# Mutations at a minibinder's interface with a putative antidote protein

The target was a putative addiction module antidote protein from Alphaproteobacteria.

Target sequence: MNEEPTTPASPEGFTSGETIASFLDEAFRTQDVGKIARALCEVVHTKGMSAIAEQTGLTRERLETSLSEDGCGDLSFPEVVAIVRALGVRLSFEKFGA

Starting minibinder: SLSYIAFKVVPEEAAGGKDVEEQLAELEVESEFERMMRRDLLLLVRRYMNLPKDKSKLRDLLKEAPEITEKYIIKSILRRRAAAQ

Co-folded model of the target and the binder:
Amino acid sequence: MNEEPTTPASPEGFTSGETIASFLDEAFRTQDVGKIARALCEVVHTKGMSAIAEQTGLTRERLETSLSEDGCGDLSFPEVVAIVRALGVRLSFEKFGA
Amino acid sequence: SLSYIAFKVVPEEAAGGKDVEEQLAELEVESEFERMMRRDLLLLVRRYMNLPKDKSKLRDLLKEAPEITEKYIIKSILRRRAAAQ
């Protein structure tokens, strides 16, 4: 248990795909790369940065940089796809406005 | 009118074991623009589904991604609403 108050999401309980997916989906809805990167970073940290880097085929440095405040501007779709897959969730799509 | 494809994150089970490629292929689309967007995204997803074992080559693929379709659409979707603050 973290010493800090828990957030409305499940900050320590990323133990199920549903919990992880709901947390990340909320971030993706913002369409803000910084918020998406922070949410991805939080879940990746819980699972282990080195383990996720290995599963994604990214270097640990690239993964850390892509999810950092300074480097998330270069986060790309293929990187997002690889990371979410490693976290046990899937990126999907829906049509908006139709 | 211009349509948007919004990202959605689902548990692996809810995707029915289907990868992002299959999820995108099954997305219902109506206009030729929407079909072109889905087709271009499918091509890019397929390319990156065969990620190279060499991590520097993965970075090279990301740098060489076509600017016109992948980067524009993805960055527009990921960043468009940030300006709405």

All structures and binding outcomes described here were computed predictions, not measurements.

## The binder's strand and neighbouring helices

The first mutant changed binder isoleucine 5 to tyrosine and isoleucine 74 to tryptophan; the isoleucines touched target Phe93 and Phe77, respectively. It showed essentially unchanged predicted binding and was not kept. The larger rings additionally reached target Lys95, Val33 and Val80, but a lost salt bridge to target Arg90 may have offset this.

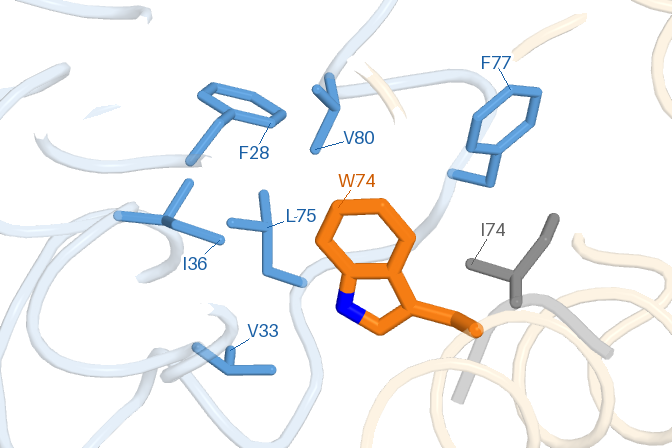
Isoleucine 74 to tryptophan near target Val33, Phe77 and Val80, with the old side chain gray, the new orange and target residues blue. Each close-up shows one of several predicted models, with close polar atoms joined by dashes; the description keeps to bonds found in a majority of the models.

Alanine 6 to tyrosine was paired with glutamate 28 to tyrosine. Binder Ala6 shared a backbone hydrogen bond with target Glu94, while Glu28 grazed target Lys95. The mutations greatly weakened predicted binding. No reliable complex emerged, so neither could be singled out.

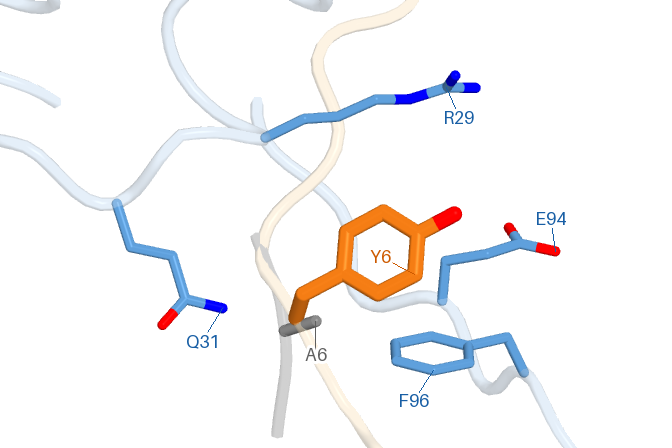
Alanine 6 to tyrosine near target Glu94 and Phe96.

Next came valine 10 to isoleucine and glutamine 23 to methionine. Binder Val10 lay against target Arg90 and Ser92, bonding to the former's backbone, and binder Gln23 hydrogen-bonded to that serine. The mutations left a stronger predicted binder, which became the running best. Ile10 preserved valine's contacts, while Met23 touched the serine without the hydrogen bond. Added nonpolar packing from either may have helped.

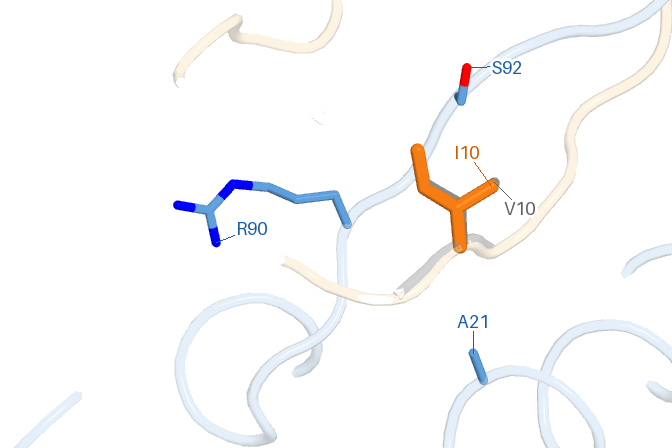
Valine 10 to isoleucine near target Arg90 and Ser92.

The reversion of isoleucine 10 to valine, beside target Arg90 and Ser92, accompanied arginine 81 to glutamate, at a position by then lacking stable contact. Compared with the running best, this produced looser modelled binding. Val10 retained the same partners, so the contacts did not explain the decline.

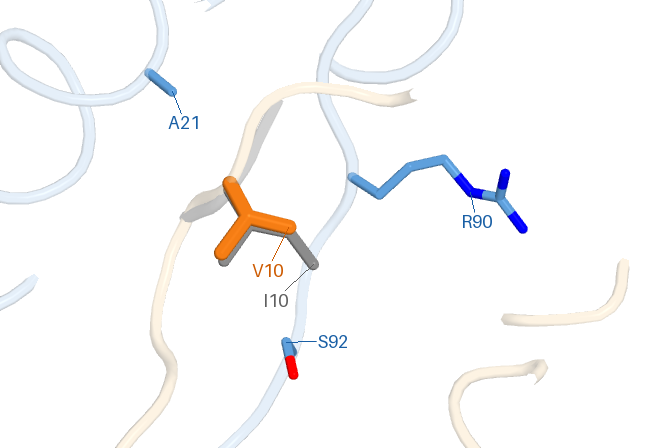
Isoleucine 10 to valine near target Arg90 and Ser92.

Leucine 24 to methionine altered a contact with target Phe93, and alanine 82 to arginine altered a position with no lasting partner. This mutant showed far poorer predicted binding. Its placement was uncertain; flexible methionine may have supported the aromatic ring less well, although the arginine could also have contributed.

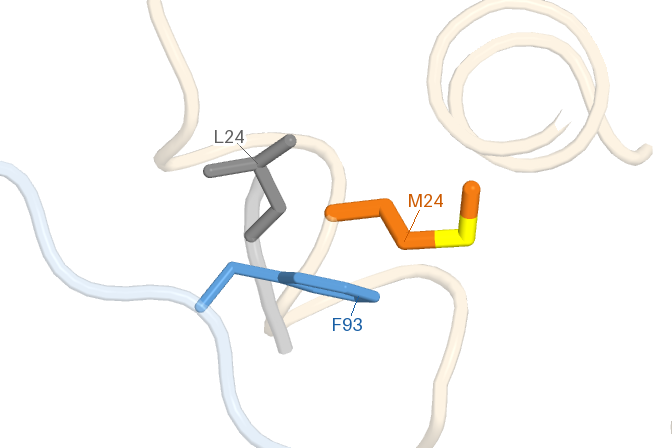
Leucine 24 to methionine beside target Phe93.

## The strand's ends and the start of the third helix

Tyrosine 4 to serine was combined with leucine 58 to phenylalanine. Binder Tyr4 touched target Phe96 and bonded to its backbone, whereas Leu58 had no consistent contact. The pair greatly strengthened predicted binding and was carried forward in the running best.

The binder shifted, with Ser4 preserving both interactions. Phe58 settled among target Phe28, Ile36, Phe77 and Val80 and formed a backbone hydrogen bond with target Leu75, while binder Met49 gained contact with target Pro78. Burying an aromatic ring in this hydrophobic pocket plausibly helped, although neither mutation was tested alone.

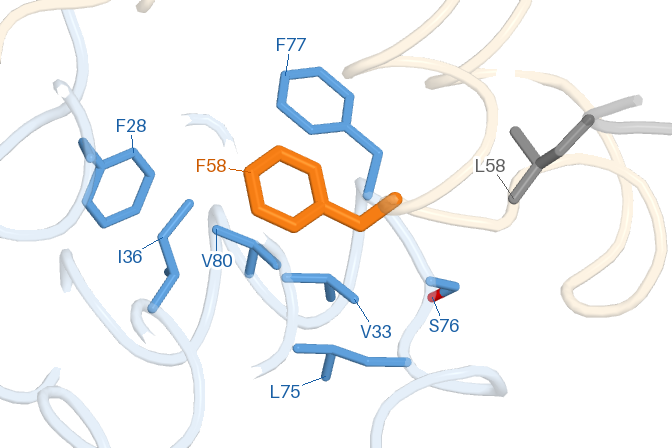
Leucine 58 to phenylalanine among target Phe28, Ile36, Phe77 and Val80, with the old binder overlaid on the new pose.

Another mutant carried leucine 2 to phenylalanine and arginine 59 to asparagine. Binder Leu2 brushed target Ala98, and Arg59 rested on target Val33 and Gly73. The changes left a roughly equal predicted binder and were not retained. Phe2 gained a backbone hydrogen bond to target Ala98 while Asn59 lost the glycine contact, possibly an even trade.

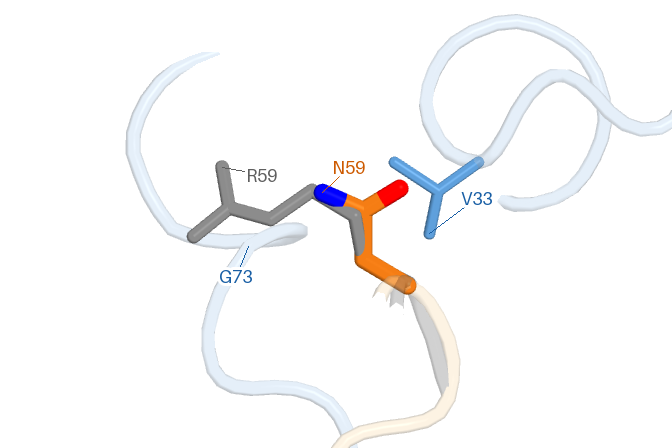
Arginine 59 to asparagine near target Val33 and Gly73.

Proline 11 to threonine came with arginine 59 to phenylalanine. The proline lay against target Gly17, Glu18 and Ala21, the arginine against target Val33 and Gly73. Relative to the running best, the pair produced much looser predicted binding. No dependable pose was found; losing proline's rigidity or arginine's charge might have been responsible.

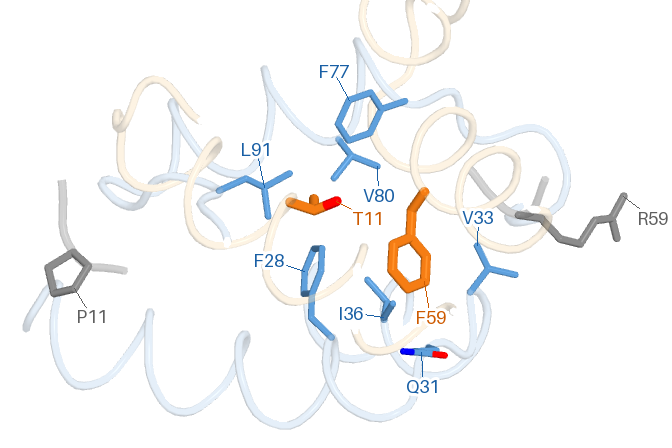
Proline 11 to threonine and arginine 59 to phenylalanine, overlaid on the earlier pose, with target Phe28, Val33 and Phe77.

Isoleucine 10 to valine, facing target Arg90 and Ser92, was then combined with lysine 18 to leucine, at a loop position without steady contact. The mutant showed far poorer computed binding. Leu18 reached target Val81, but Val10 lost target Ser92, and binder Ser4 and Ala6 separated from target Phe96, suggesting a loosened strand. Both reversions to valine had thus fared worse, although neither was isolated.

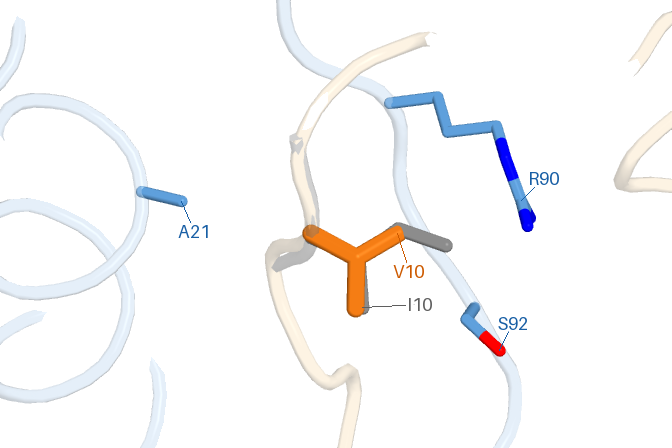
Isoleucine 10 to valine beside target Ala21, Arg90 and Ser92.

## Around target Phe77 and Lys95, and the binder's loops

Glutamate 28 to glutamine changed a glancing contact with target Lys95, and phenylalanine 58 to tryptophan replaced the ring in the hydrophobic pocket. Together they sharply weakened predicted binding. Gln28 made a backbone hydrogen bond to that lysine, but the pose shifted and Trp58 lay outside the pocket, against target Ala82. The indole was probably too large to fit.

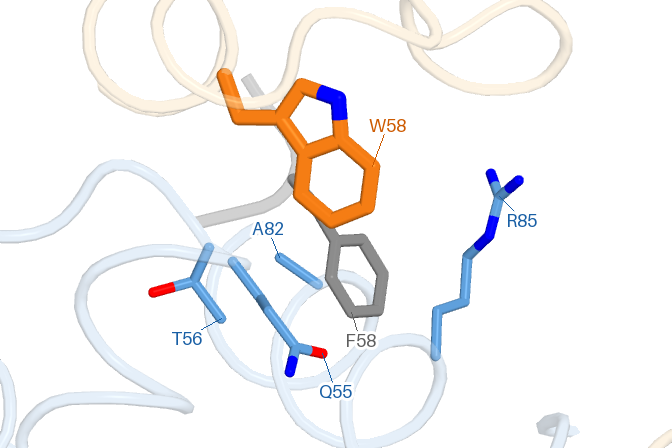
Phenylalanine 58 to tryptophan near target Ala82 and Arg85, with the old binder overlaid on the new pose.

Glutamate 34 to arginine reversed the charge of a residue salt-bridged to target Lys95, while phenylalanine 58 to methionine again changed the pocket's occupant. This left a much weaker predicted binder. It could not be placed reliably, and both charge repulsion and loss of the flat ring were plausible causes.

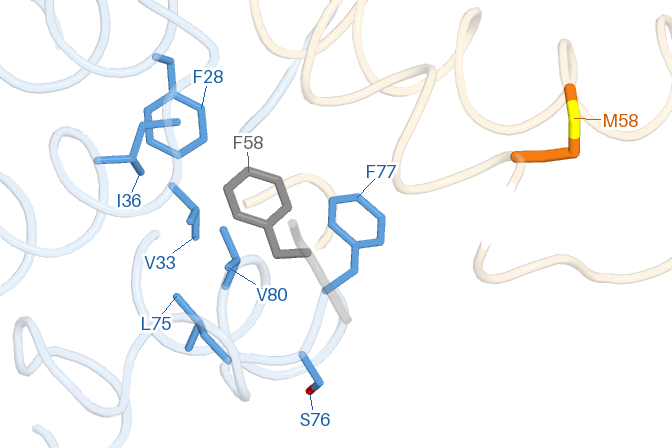
Phenylalanine 58 to methionine, overlaid on the earlier pose among target Phe28, Ile36 and Phe77.

Proline 11 to valine, facing target Gly17, Glu18 and Ala21, was joined by aspartate 19 to glutamate, at a position lacking stable contact. Against the running best, these produced far looser modelled binding, with no trustworthy pose. Because the acidic exchange was conservative, the lost proline seemed the likelier cause.

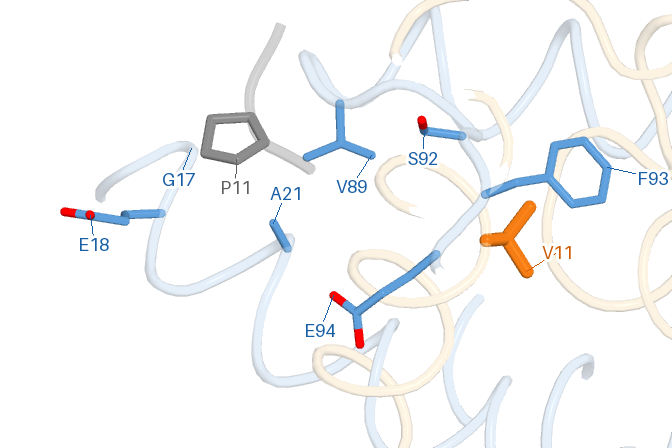
Proline 11 to valine, overlaid on the earlier pose near target Gly17, Glu18 and Ala21.

Aspartate 19 to tyrosine, at the same unengaged position, accompanied arginine 59 to aspartate, beside target Val33 and Gly73. The mutant showed much poorer predicted binding. Its complex was unresolved, although an acid near target Asp32 and Asp74 might have been repelled.

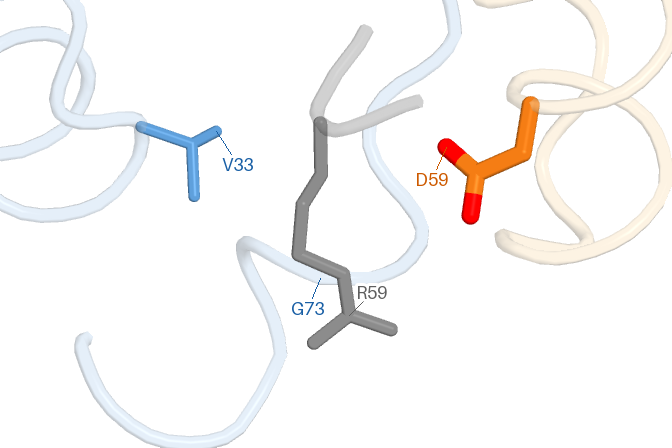
Arginine 59 to aspartate, overlaid on the earlier pose near target Val33 and Gly73.

Valine 29 to phenylalanine and serine 56 to aspartate followed. Binder Val29 skimmed target Lys95, and Ser56 shared a backbone hydrogen bond with target Phe77. The mutations weakened predicted binding. Phe29 leaned on the lysine, and Asp56 kept the bond while adding contacts with target Ser76 and Pro78. However, salt bridges from binder Glu34 and Lys53 to target Lys95 and Glu79, respectively, disappeared, perhaps outweighing the new packing.

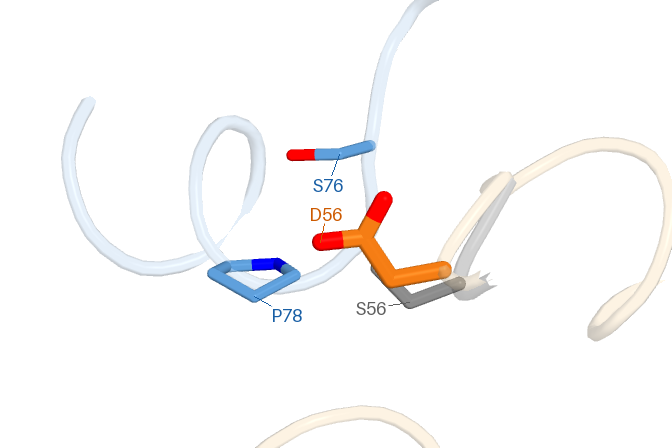
Serine 56 to aspartate beside target Ser76 and Pro78.

## In and around the binder's second helix

Valine 45 to proline was tested with arginine 59 to lysine. The valine touched target Phe77, and the arginine target Val33 and Gly73. The pair left a far weaker predicted binder, without a credible pose. Proline lacks a backbone amide hydrogen and may have broken the helix, although the lysine's effect was not separated.

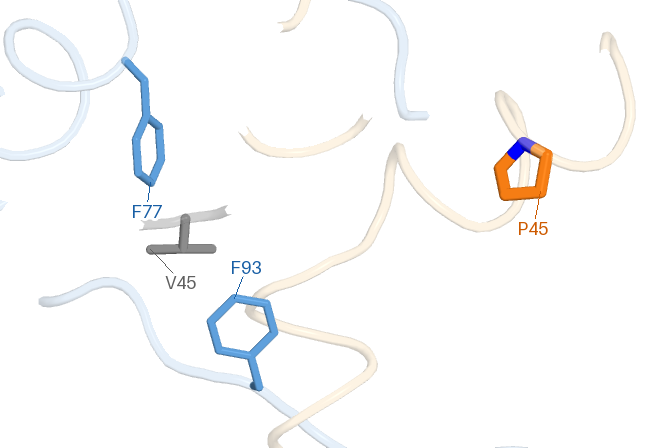
Valine 45 to proline, overlaid on the earlier pose near target Phe77 and Phe93.

Glutamate 30 to tyrosine and glutamate 34 to glutamine neutralized two acids near target Lys95; the former scarcely reached it, and the latter formed a salt bridge. Compared with the running best, they produced much looser predicted binding. No reliable structure resulted, but lost charge pairing was a possible explanation.

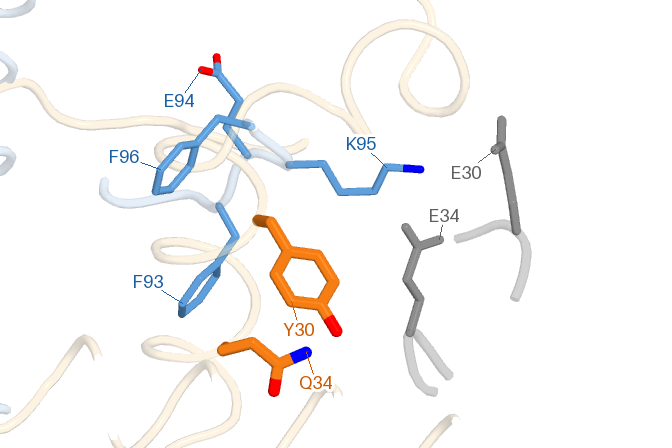
Glutamate 34 to glutamine and glutamate 30 to tyrosine, overlaid on the earlier pose near target Phe93 and Lys95.

## The interface as a whole

The best design overall carried tyrosine 4 to serine, valine 10 to isoleucine, glutamine 23 to methionine and leucine 58 to phenylalanine. It was predicted to bind far better than the starting design, through a confidently modelled interface.

Final sequence: SLSSIAFKVIPEEAAGGKDVEEMLAELEVESEFERMMRRDLLLLVRRYMNLPKDKSKFRDLLKEAPEITEKYIIKSILRRRAAAQ

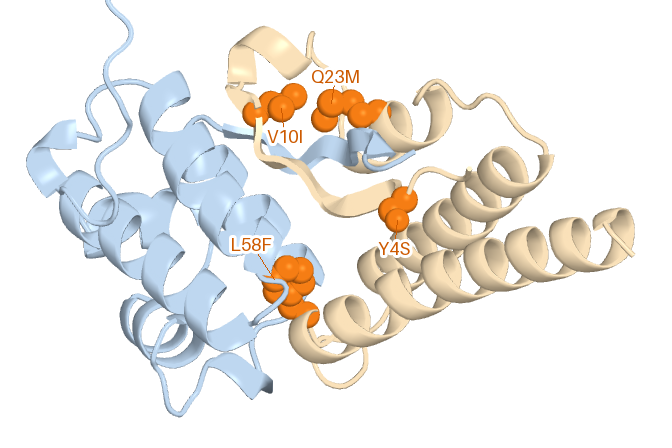
The final complex, with the target pale blue, the binder pale orange and side chains differing from the start as orange spheres.

The predictions favored a binder whose residues 4 to 12 paired, backbone to backbone, with the target segment from Gly88 to Phe96. Small serine sufficed at position 4, while hydrophobic Ile5, Phe7, Val9 and Ile10, rigid Pro11, and nearby Met23 and Leu24 supplied packing. They also favored phenylalanine at binder position 58, in the pocket of target Phe28, Ile36, Phe77 and Val80, and an acid at position 34 opposite target Lys95.

Because mutations came in pairs, preferences at single positions remained inferences. Within that limit, the predictions argued against tryptophan or methionine at binder position 58, replacing Pro11, shortening Ile10, removing the charge of Glu34, and placing proline in the second helix.